A glutamate on one strand of this target, a bHLH96-like transcription factor from the 50 kb inversion clade, sits amid arginine, tyrosine and methionine side chains from the starting antibody Fv. Around it lie more charged strand residues, a phenylalanine, a neighbouring helix and the target's N-terminal segment.

Target: MGEVQTSNIADVEVTMVESHANLKIRSKKRPKQLLKIVSSLHGMCLTILHLNVTTSDEFVFYSLSVKVEDNCKLGSVDEIAAAVYQMLERIHQESSILN

Starting antibody: VH: QVQLKESGPGLVAPSQSLSITCTVSGFSLTIRTVNWVRQPPGKGLEWLGMIKPNGSTNYNSALKSRLSISKDNSKSQVFLKMNSLHTDDTARYYCARDYMNSLGYWGQGTTLTVSS VL: DIQMTQSPASLSASVGETVTITCRASGNVDTELAWYQQKQGKSPQLLVYYATMLMDGVPSRFSGSGSGTQYSLKINSLQPEDFGSYYCQHSGSTPWTFGGGTKLEIK

Computed backbone of the complex, before any changes:
Amino acid sequence: MGEVQTSNIADVEVTMVESHANLKIRSKKRPKQLLKIVSSLHGMCLTILHLNVTTSDEFVFYSLSVKVEDNCKLGSVDEIAAAVYQMLERIHQESSILN
Amino acid sequence: QVQLKESGPGLVAPSQSLSITCTVSGFSLTIRTVNWVRQPPGKGLEWLGMIKPNGSTNYNSALKSRLSISKDNSKSQVFLKMNSLHTDDTARYYCARDYMNSLGYWGQGTTLTVSS
Amino acid sequence: DIQMTQSPASLSASVGETVTITCRASGNVDTELAWYQQKQGKSPQLLVYYATMLMDGVPSRFSGSGSGTQYSLKINSLQPEDFGSYYCQHSGSTPWTFGGGTKLEIK
């Protein structure tokens, strides 16, 4: 078995207390990524309460506080994390096609 | 709550094999990477390897020929196997879950003594 | 493989002092650098990830800095609970490697 350098689309961490979640995301910079994140979270019934964005040369770090709305179908930290990772994969895929 | 707990044989003779189990709770092995780290008595930390959600693995280059990491997602268990043990393999063995490409959650560790 | 050279190996300082621990990587780790604290008899705890980002609950007197191959952990206004061992660790490529550690003793 050979050594494999893993490439991640993003690093995602989610914590949750009652109906509020904190999302920590690091990803590479991509066109319109912040706009797409905001739109997608809204579509998941996750209302953004606070947003902090920190950029470096290659990466961007998003720190978000969201309210998990009553009609949200994502019921656990793991479900939210998986959904956020899938969202970031779609954003990556879209930027690869346009570029 | 994220928890990891290691269990292993405690004492093993040289040239035998080690098997340690990491039982996890509060997260899914289908989403998160688990790492193994050891610490010989009074010494520093040594990364051993990892197993990713898709089952792929990476190993410490010096130990690669003797290590195998596997998992059972449905049992929430990760397994460390090491062959051809030496007394130098005496250490406390930890499993740890990833957190932002670092080791954010650690088990309490289990001690392995390799003694002739 | 990338090796981490951590210094100093041991350090003695008084409460209220400021200390700096450094790590040098043998190749660019591109801010994929973490700092851990290990108190005697306990598991390591993550303090800093991505070179500069504090874990929740870590006091603001801790700060990480650096880029490329040079990284530092600074502890301002040392407190008695800060005594223990500190390790850096890169995750820029596999294998991941730890620095040799720094034992911090408080007087």

All structures here are predicted, and every binding outcome is computed from them rather than measured. Numbering is sequential along each chain, not an antibody scheme. Antibody residues carry VH or VL, and the rest belong to the target. Each variant is built on the incumbent, the best design so far.

The first variant is VH Y99W, and predicted binding is far weaker. In CDR-H3, VH Tyr99 rests against that glutamate, Glu13. With tryptophan, the antibody cannot be placed reliably on the target, so there are no new contacts to read. The larger ring may not fit, or the hydroxyl may be missed.

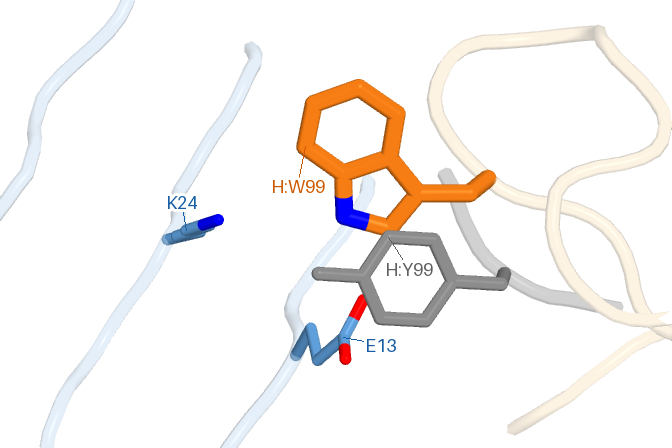
VH Y99W beside Glu13 and Lys24, with the old side chain in gray, the new one in orange and target residues in blue. The close-ups each come from a single predicted structure, whose polar contacts are dashed; the text goes by what most predictions agree on, which may be fewer bonds.

Combining VH F27Q, P53R and N101S makes predicted binding stronger, and this variant becomes the incumbent. VH Arg53 lies against Tyr85, where proline made no lasting contact, and VH Ser101 hydrogen-bonds to Asp11, which asparagine only grazed. VH Gln27 stays peripheral. The antibody shifts, bringing VH Ile31 onto Ala82 and taking VH Met100 off Ile25. This variant alone cannot divide the credit among the mutations.

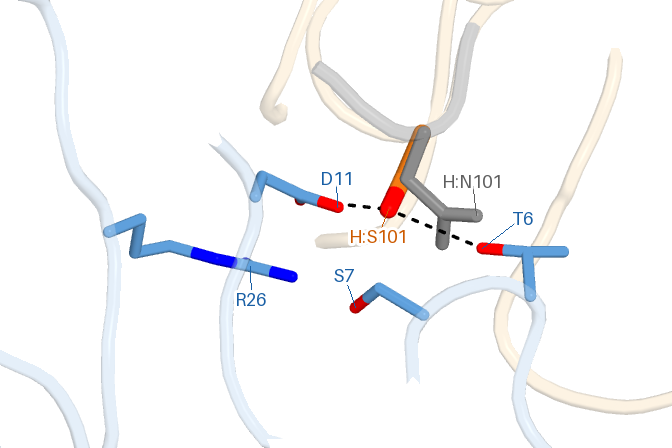
VH N101S with Thr6, Ser7, Asp11 and Arg26.

With VH M100L, predicted binding is weaker. The methionine lies across Asp11, Lys24 and Phe61, whereas leucine meets Ile9, Ala10, Asp11, Arg26 and Phe59 in a different binding orientation. Both are hydrophobic, but a flexible, unbranched chain probably follows this strand surface better.

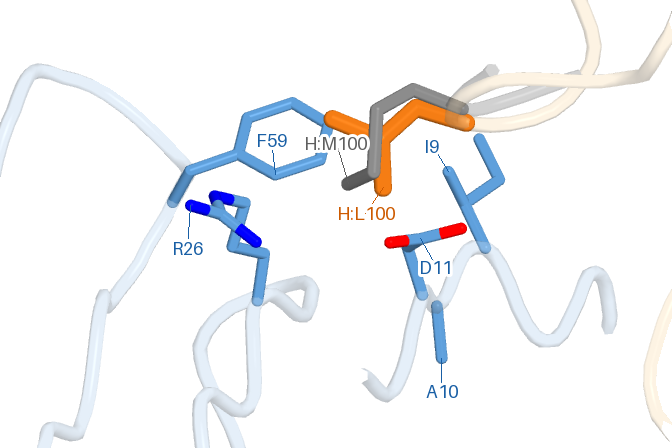
VH M100L near Ile9, Asp11, Arg26 and Phe59, with the old antibody laid onto the new pose.

Next come VH I31H, VH S101W and VL E32Y, which together leave predicted binding far weaker. VH His31 keeps isoleucine's contact with Ala82 but not with Asp78. VH Trp101 still bonds to Asp11 and spreads onto Gln5 and Asn8, while VL Tyr32 exchanges a salt bridge to Arg26 for contact with Gln5. As the antibody shifts, VL Tyr50 also loses its hydrogen bond to Arg26. Stripping that arginine of polar partners may outweigh the added packing.

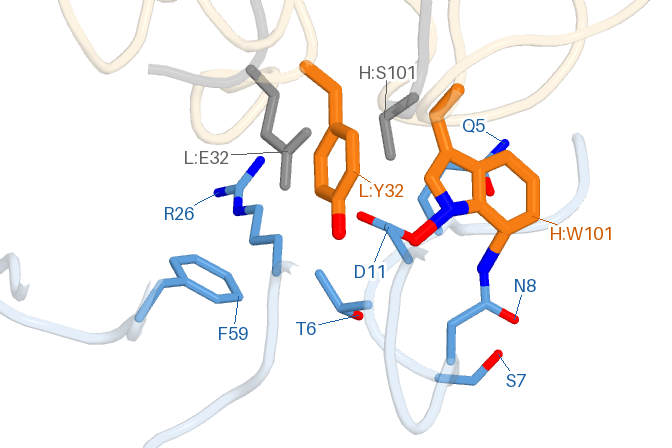
VH S101W and VL E32Y with Gln5, Asn8, Asp11 and Arg26.

VL G92Y, in CDR-L3, gives stronger predicted binding and is carried forward. Glycine only brushed Gln5, but the tyrosine forms a hydrogen bond with it, backbone to backbone. VH Ser101 now engages Gln5 too, and VH Lys52 gains a salt bridge to Glu3. Since the tyrosine's bond does not use its ring, the benefit may come from replacing a flexible glycine and steadying the loop against the target's N-terminus.

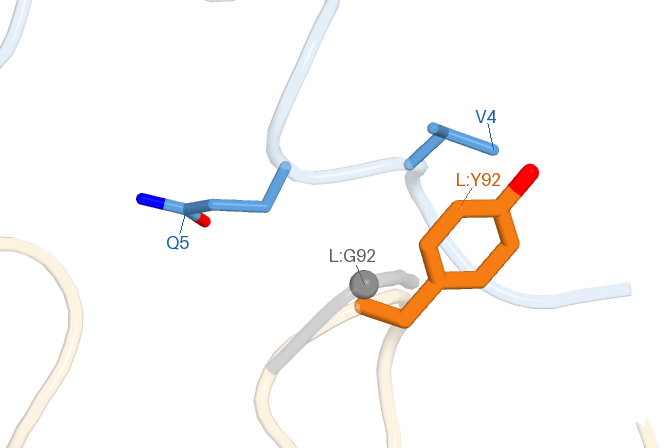
VL G92Y next to Val4 and Gln5.

Predicted binding is far weaker after VH R32Y. In the incumbent, this CDR-H1 arginine forms a salt bridge with Glu13 and a hydrogen bond to the backbone of Val12. The tyrosine variant yields no trustworthy arrangement of the complex, plausibly because a neutral ring cannot replace a positive charge over an acidic surface.

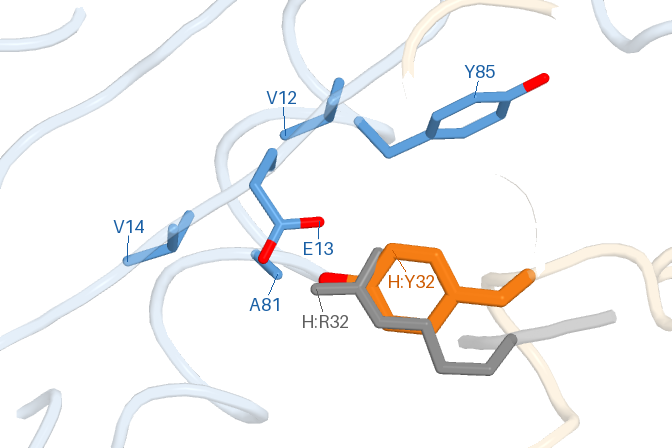
VH R32Y among Val12, Glu13, Val14, Ala81 and Tyr85.

The combination of VH S28G, VL D56Y and VL S93A leaves predicted binding about the same. VH Gly28 preserves the backbone hydrogen bond to Asp78, VL Tyr56 gives up a salt bridge to Lys24, and VL Ala93 touches Met1 as well as Val4. Gains and losses may cancel, or each may be small. The incumbent stays.

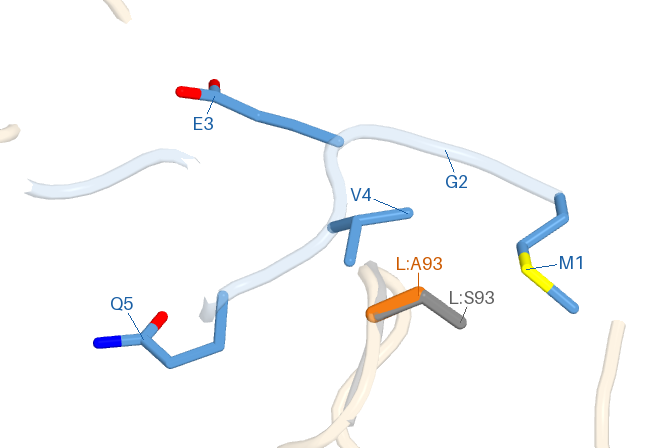
VL S93A along the target's Met1 through Gln5.

VH Q27F restores the starting phenylalanine, and predicted binding is essentially unchanged. Either side chain only skims Asp78. The incumbent keeps glutamine, though it seems to have contributed little to the earlier triple mutation.

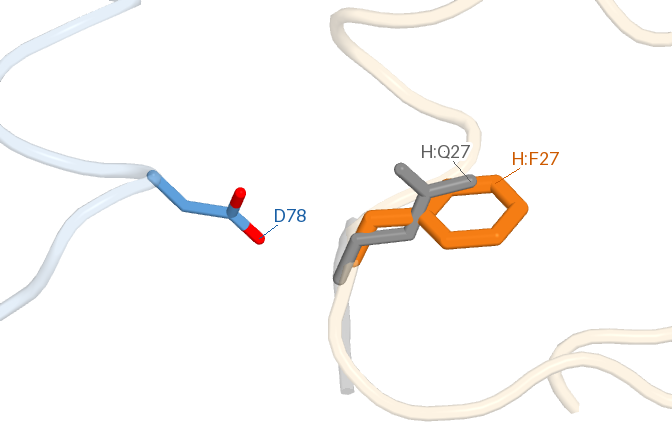
VH Q27F near Asp78.

Predicted binding also holds level with VL Y92L, which is not adopted. Leucine makes the same main-chain hydrogen bond to Gln5 as tyrosine, supporting the idea that the aromatic ring is dispensable.

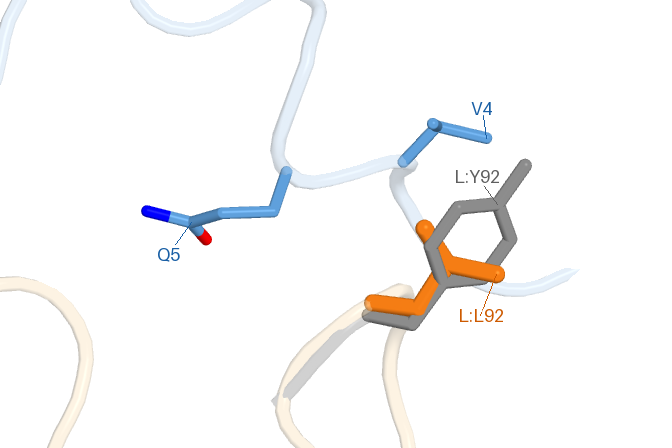
VL Y92L beside Val4 and Gln5.

Another reversion, VH R53P, makes predicted binding far weaker. The contact with Tyr85 disappears and the antibody shifts, separating VH Tyr99 from its hydrogen-bond partner Lys24, and VH Ser101 from Gln5. This isolates VH Arg53 as important to the incumbent. Arginine's long chain and flat end suit an aromatic neighbour, and proline may also constrain CDR-H2 unfavorably.

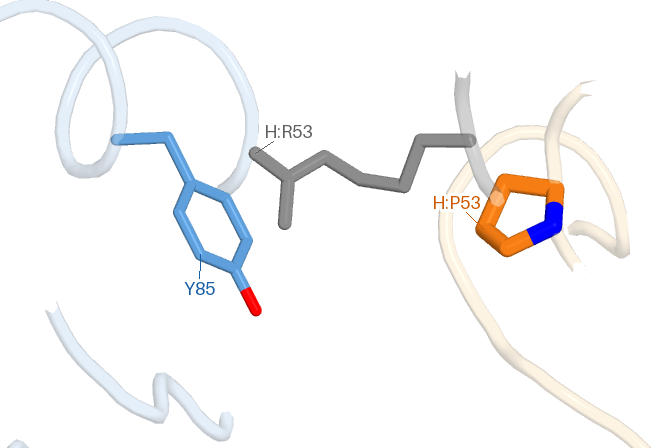
VH R53P with Tyr85.

VH I31L produces stronger predicted binding and joins the incumbent. Leucine covers Asp78 and Ala82 on the helix just as isoleucine did, so the visible differences lie elsewhere. VH Arg32 leaves Val12 and Glu13 for a salt bridge with Asp78, and VH Met100 regains Ile25. Moving the side chain's branch away from the backbone may let CDR-H1 settle better against the helix.

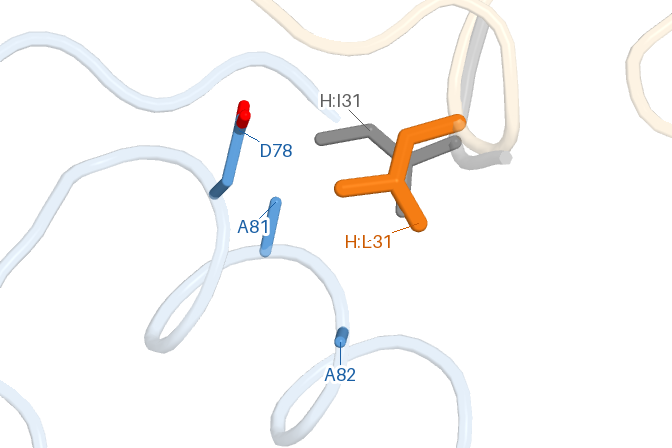
VH I31L against Asp78, Ala81 and Ala82.

For VL T31I, predicted binding is far weaker. The threonine has no consistent target contact, and isoleucine merely grazes Ser56. The contacts do not explain so large a loss.

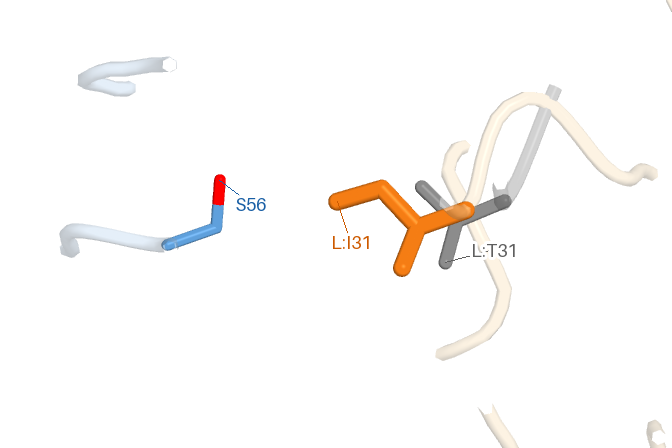
VL T31I near the target's Ser56.

Nearby in CDR-L1, VL V29I makes no appreciable difference to predicted binding. Neither residue engages the target steadily, and the extra carbon appears to be tolerated. Valine stays.

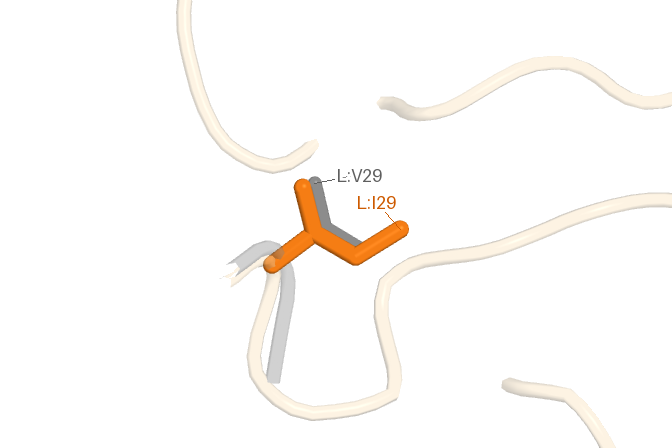
VL V29I, with no target residue close enough to draw.

Taken together, VH Q27F, VH D98E and VL M55E give weaker predicted binding. VH Phe27 remains marginal, and VL Glu55 gains a salt bridge to Lys24 where methionine had no regular partner. VH Glu98, replacing an aspartate that hardly reached Glu13, bonds to Gln5 but brings its negative charge close to Asp11. VH Arg32 also returns from Asp78 to Val12 and Glu13. Repulsion from Asp11 is a plausible cost, though it is not tested alone.

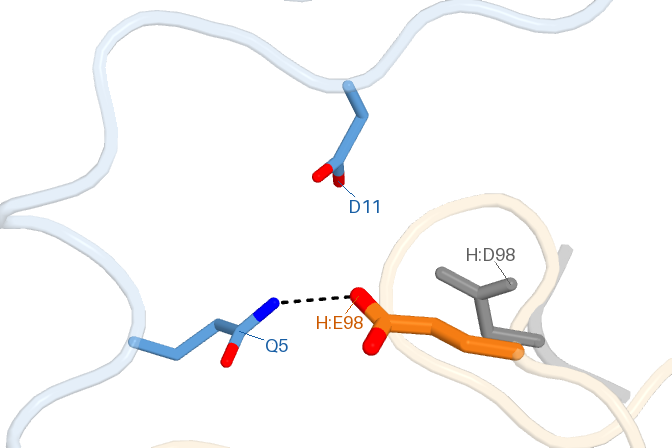
VH D98E with Gln5 and Asp11.

A variant carrying VH R32Y, VH S101Q and VL T94V has far weaker predicted binding. VH Tyr32 cannot keep the salt bridge to Asp78, and VH Gln101 rests on Ile9 instead of bonding to Gln5 and Asp11. VL Val94 loses threonine's hydrogen bonds to the backbone of Gly2 and Glu3; valine has a similar shape but no hydroxyl. Each mutation removes polar contacts, so any of them could contribute.

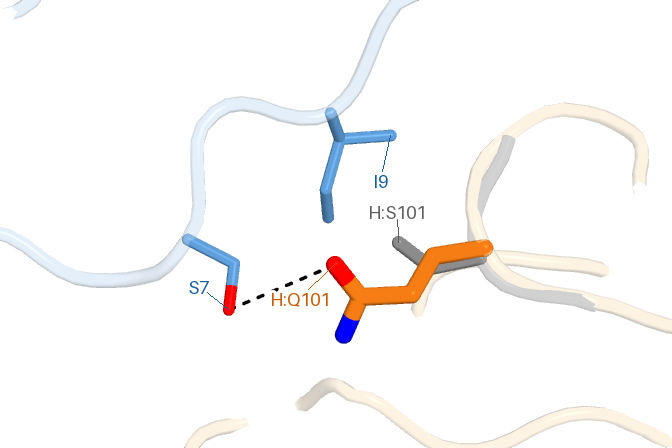
VH S101Q near Ser7 and Ile9, with the old antibody laid onto the new pose.

VL S93Q leaves predicted binding where it was, and serine is retained. Glutamine keeps the contact with Val4 and drops the one with Met1, suggesting that touching the very tip of the target matters little.

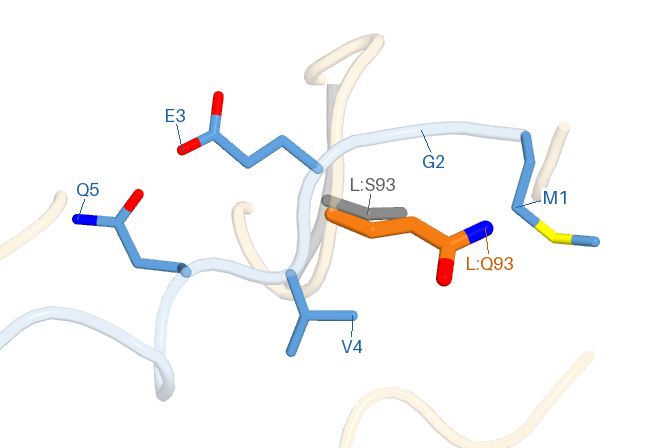
VL S93Q alongside Met1 through Gln5.

With VH N58Y, predicted binding is again about the same. Tyrosine lies against Glu3 and hydrogen-bonds to it, where asparagine scarcely reached. Added contact with a polar loop residue may only repay the cost of displacing its water. The mutation is not kept.

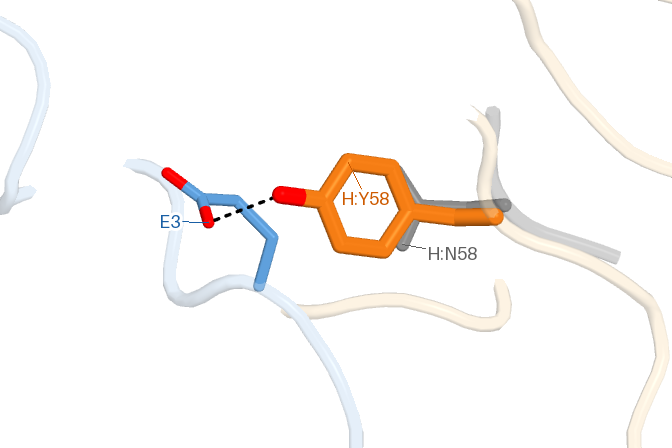
VH N58Y beside Glu3.

VL Y92K brings no clear change in predicted binding, so tyrosine remains. Lysine loses the packing against Met1 but preserves the backbone bond to Gln5. Aromatic, aliphatic and charged residues all make that bond, which glycine did not.

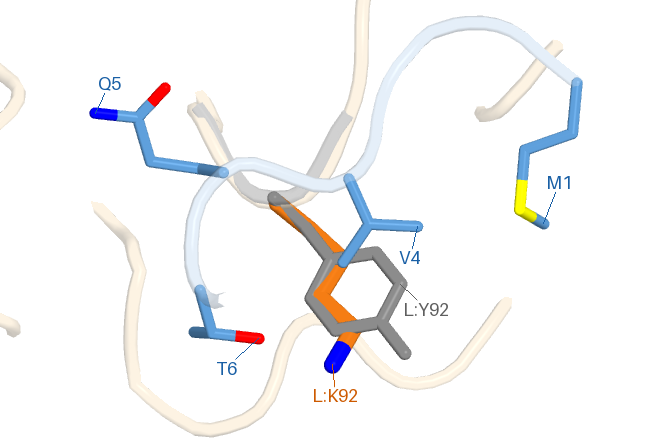
VL Y92K with Met1, Val4, Gln5 and Thr6.

The best design overall carries VH F27Q, I31L, P53R and N101S together with VL G92Y. Its predicted binding is far stronger than the starting antibody's, and its interface is modelled with confidence.

Final antibody: VH: QVQLKESGPGLVAPSQSLSITCTVSGQSLTLRTVNWVRQPPGKGLEWLGMIKRNGSTNYNSALKSRLSISKDNSKSQVFLKMNSLHTDDTARYYCARDYMSSLGYWGQGTTLTVSS VL: DIQMTQSPASLSASVGETVTITCRASGNVDTELAWYQQKQGKSPQLLVYYATMLMDGVPSRFSGSGSGTQYSLKINSLQPEDFGSYYCQHSYSTPWTFGGGTKLEIK

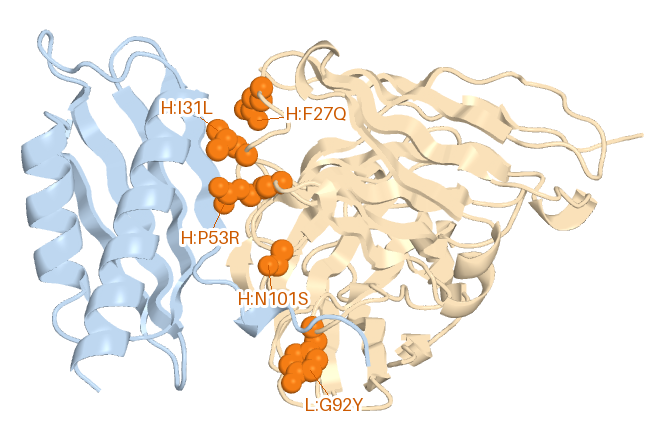
The whole final complex, with the target in pale blue, the antibody in pale orange and side chains that differ from the start as orange spheres.

On the target's helix, the predictions favor leucine at VH 31 over Asp78 and Ala82, arginine at VH 32 within reach of an acidic partner, and arginine at VH 53 against Tyr85. On the strands, they favor tyrosine at VH 99 by Glu13 and Lys24, and flexible methionine at VH 100 reaching to Phe61. A small hydrogen-bonding serine at VH 101 fits between Gln5 and Asp11, although it is never tested alone. The modelled interface also pairs VH Arg97 with Glu13 and VL Glu32 with Arg26, and lays VL Tyr50 against Arg26 and Phe61.

The target's N-terminal segment is held largely through its backbone. There the predictions accept tyrosine, leucine or lysine at VL 92 in place of glycine, and the favored design keeps threonine at VL 94. VH 27, VH 58 and VL 93 tolerate the alternatives tried.

The predictions argue against tryptophan at VH 99, leucine at VH 100, tyrosine at VH 32, proline at VH 53 and, for reasons the contacts leave open, isoleucine at VL 31. More tentatively, they discourage putting negative charge beside Asp11 or taking polar partners away from Arg26.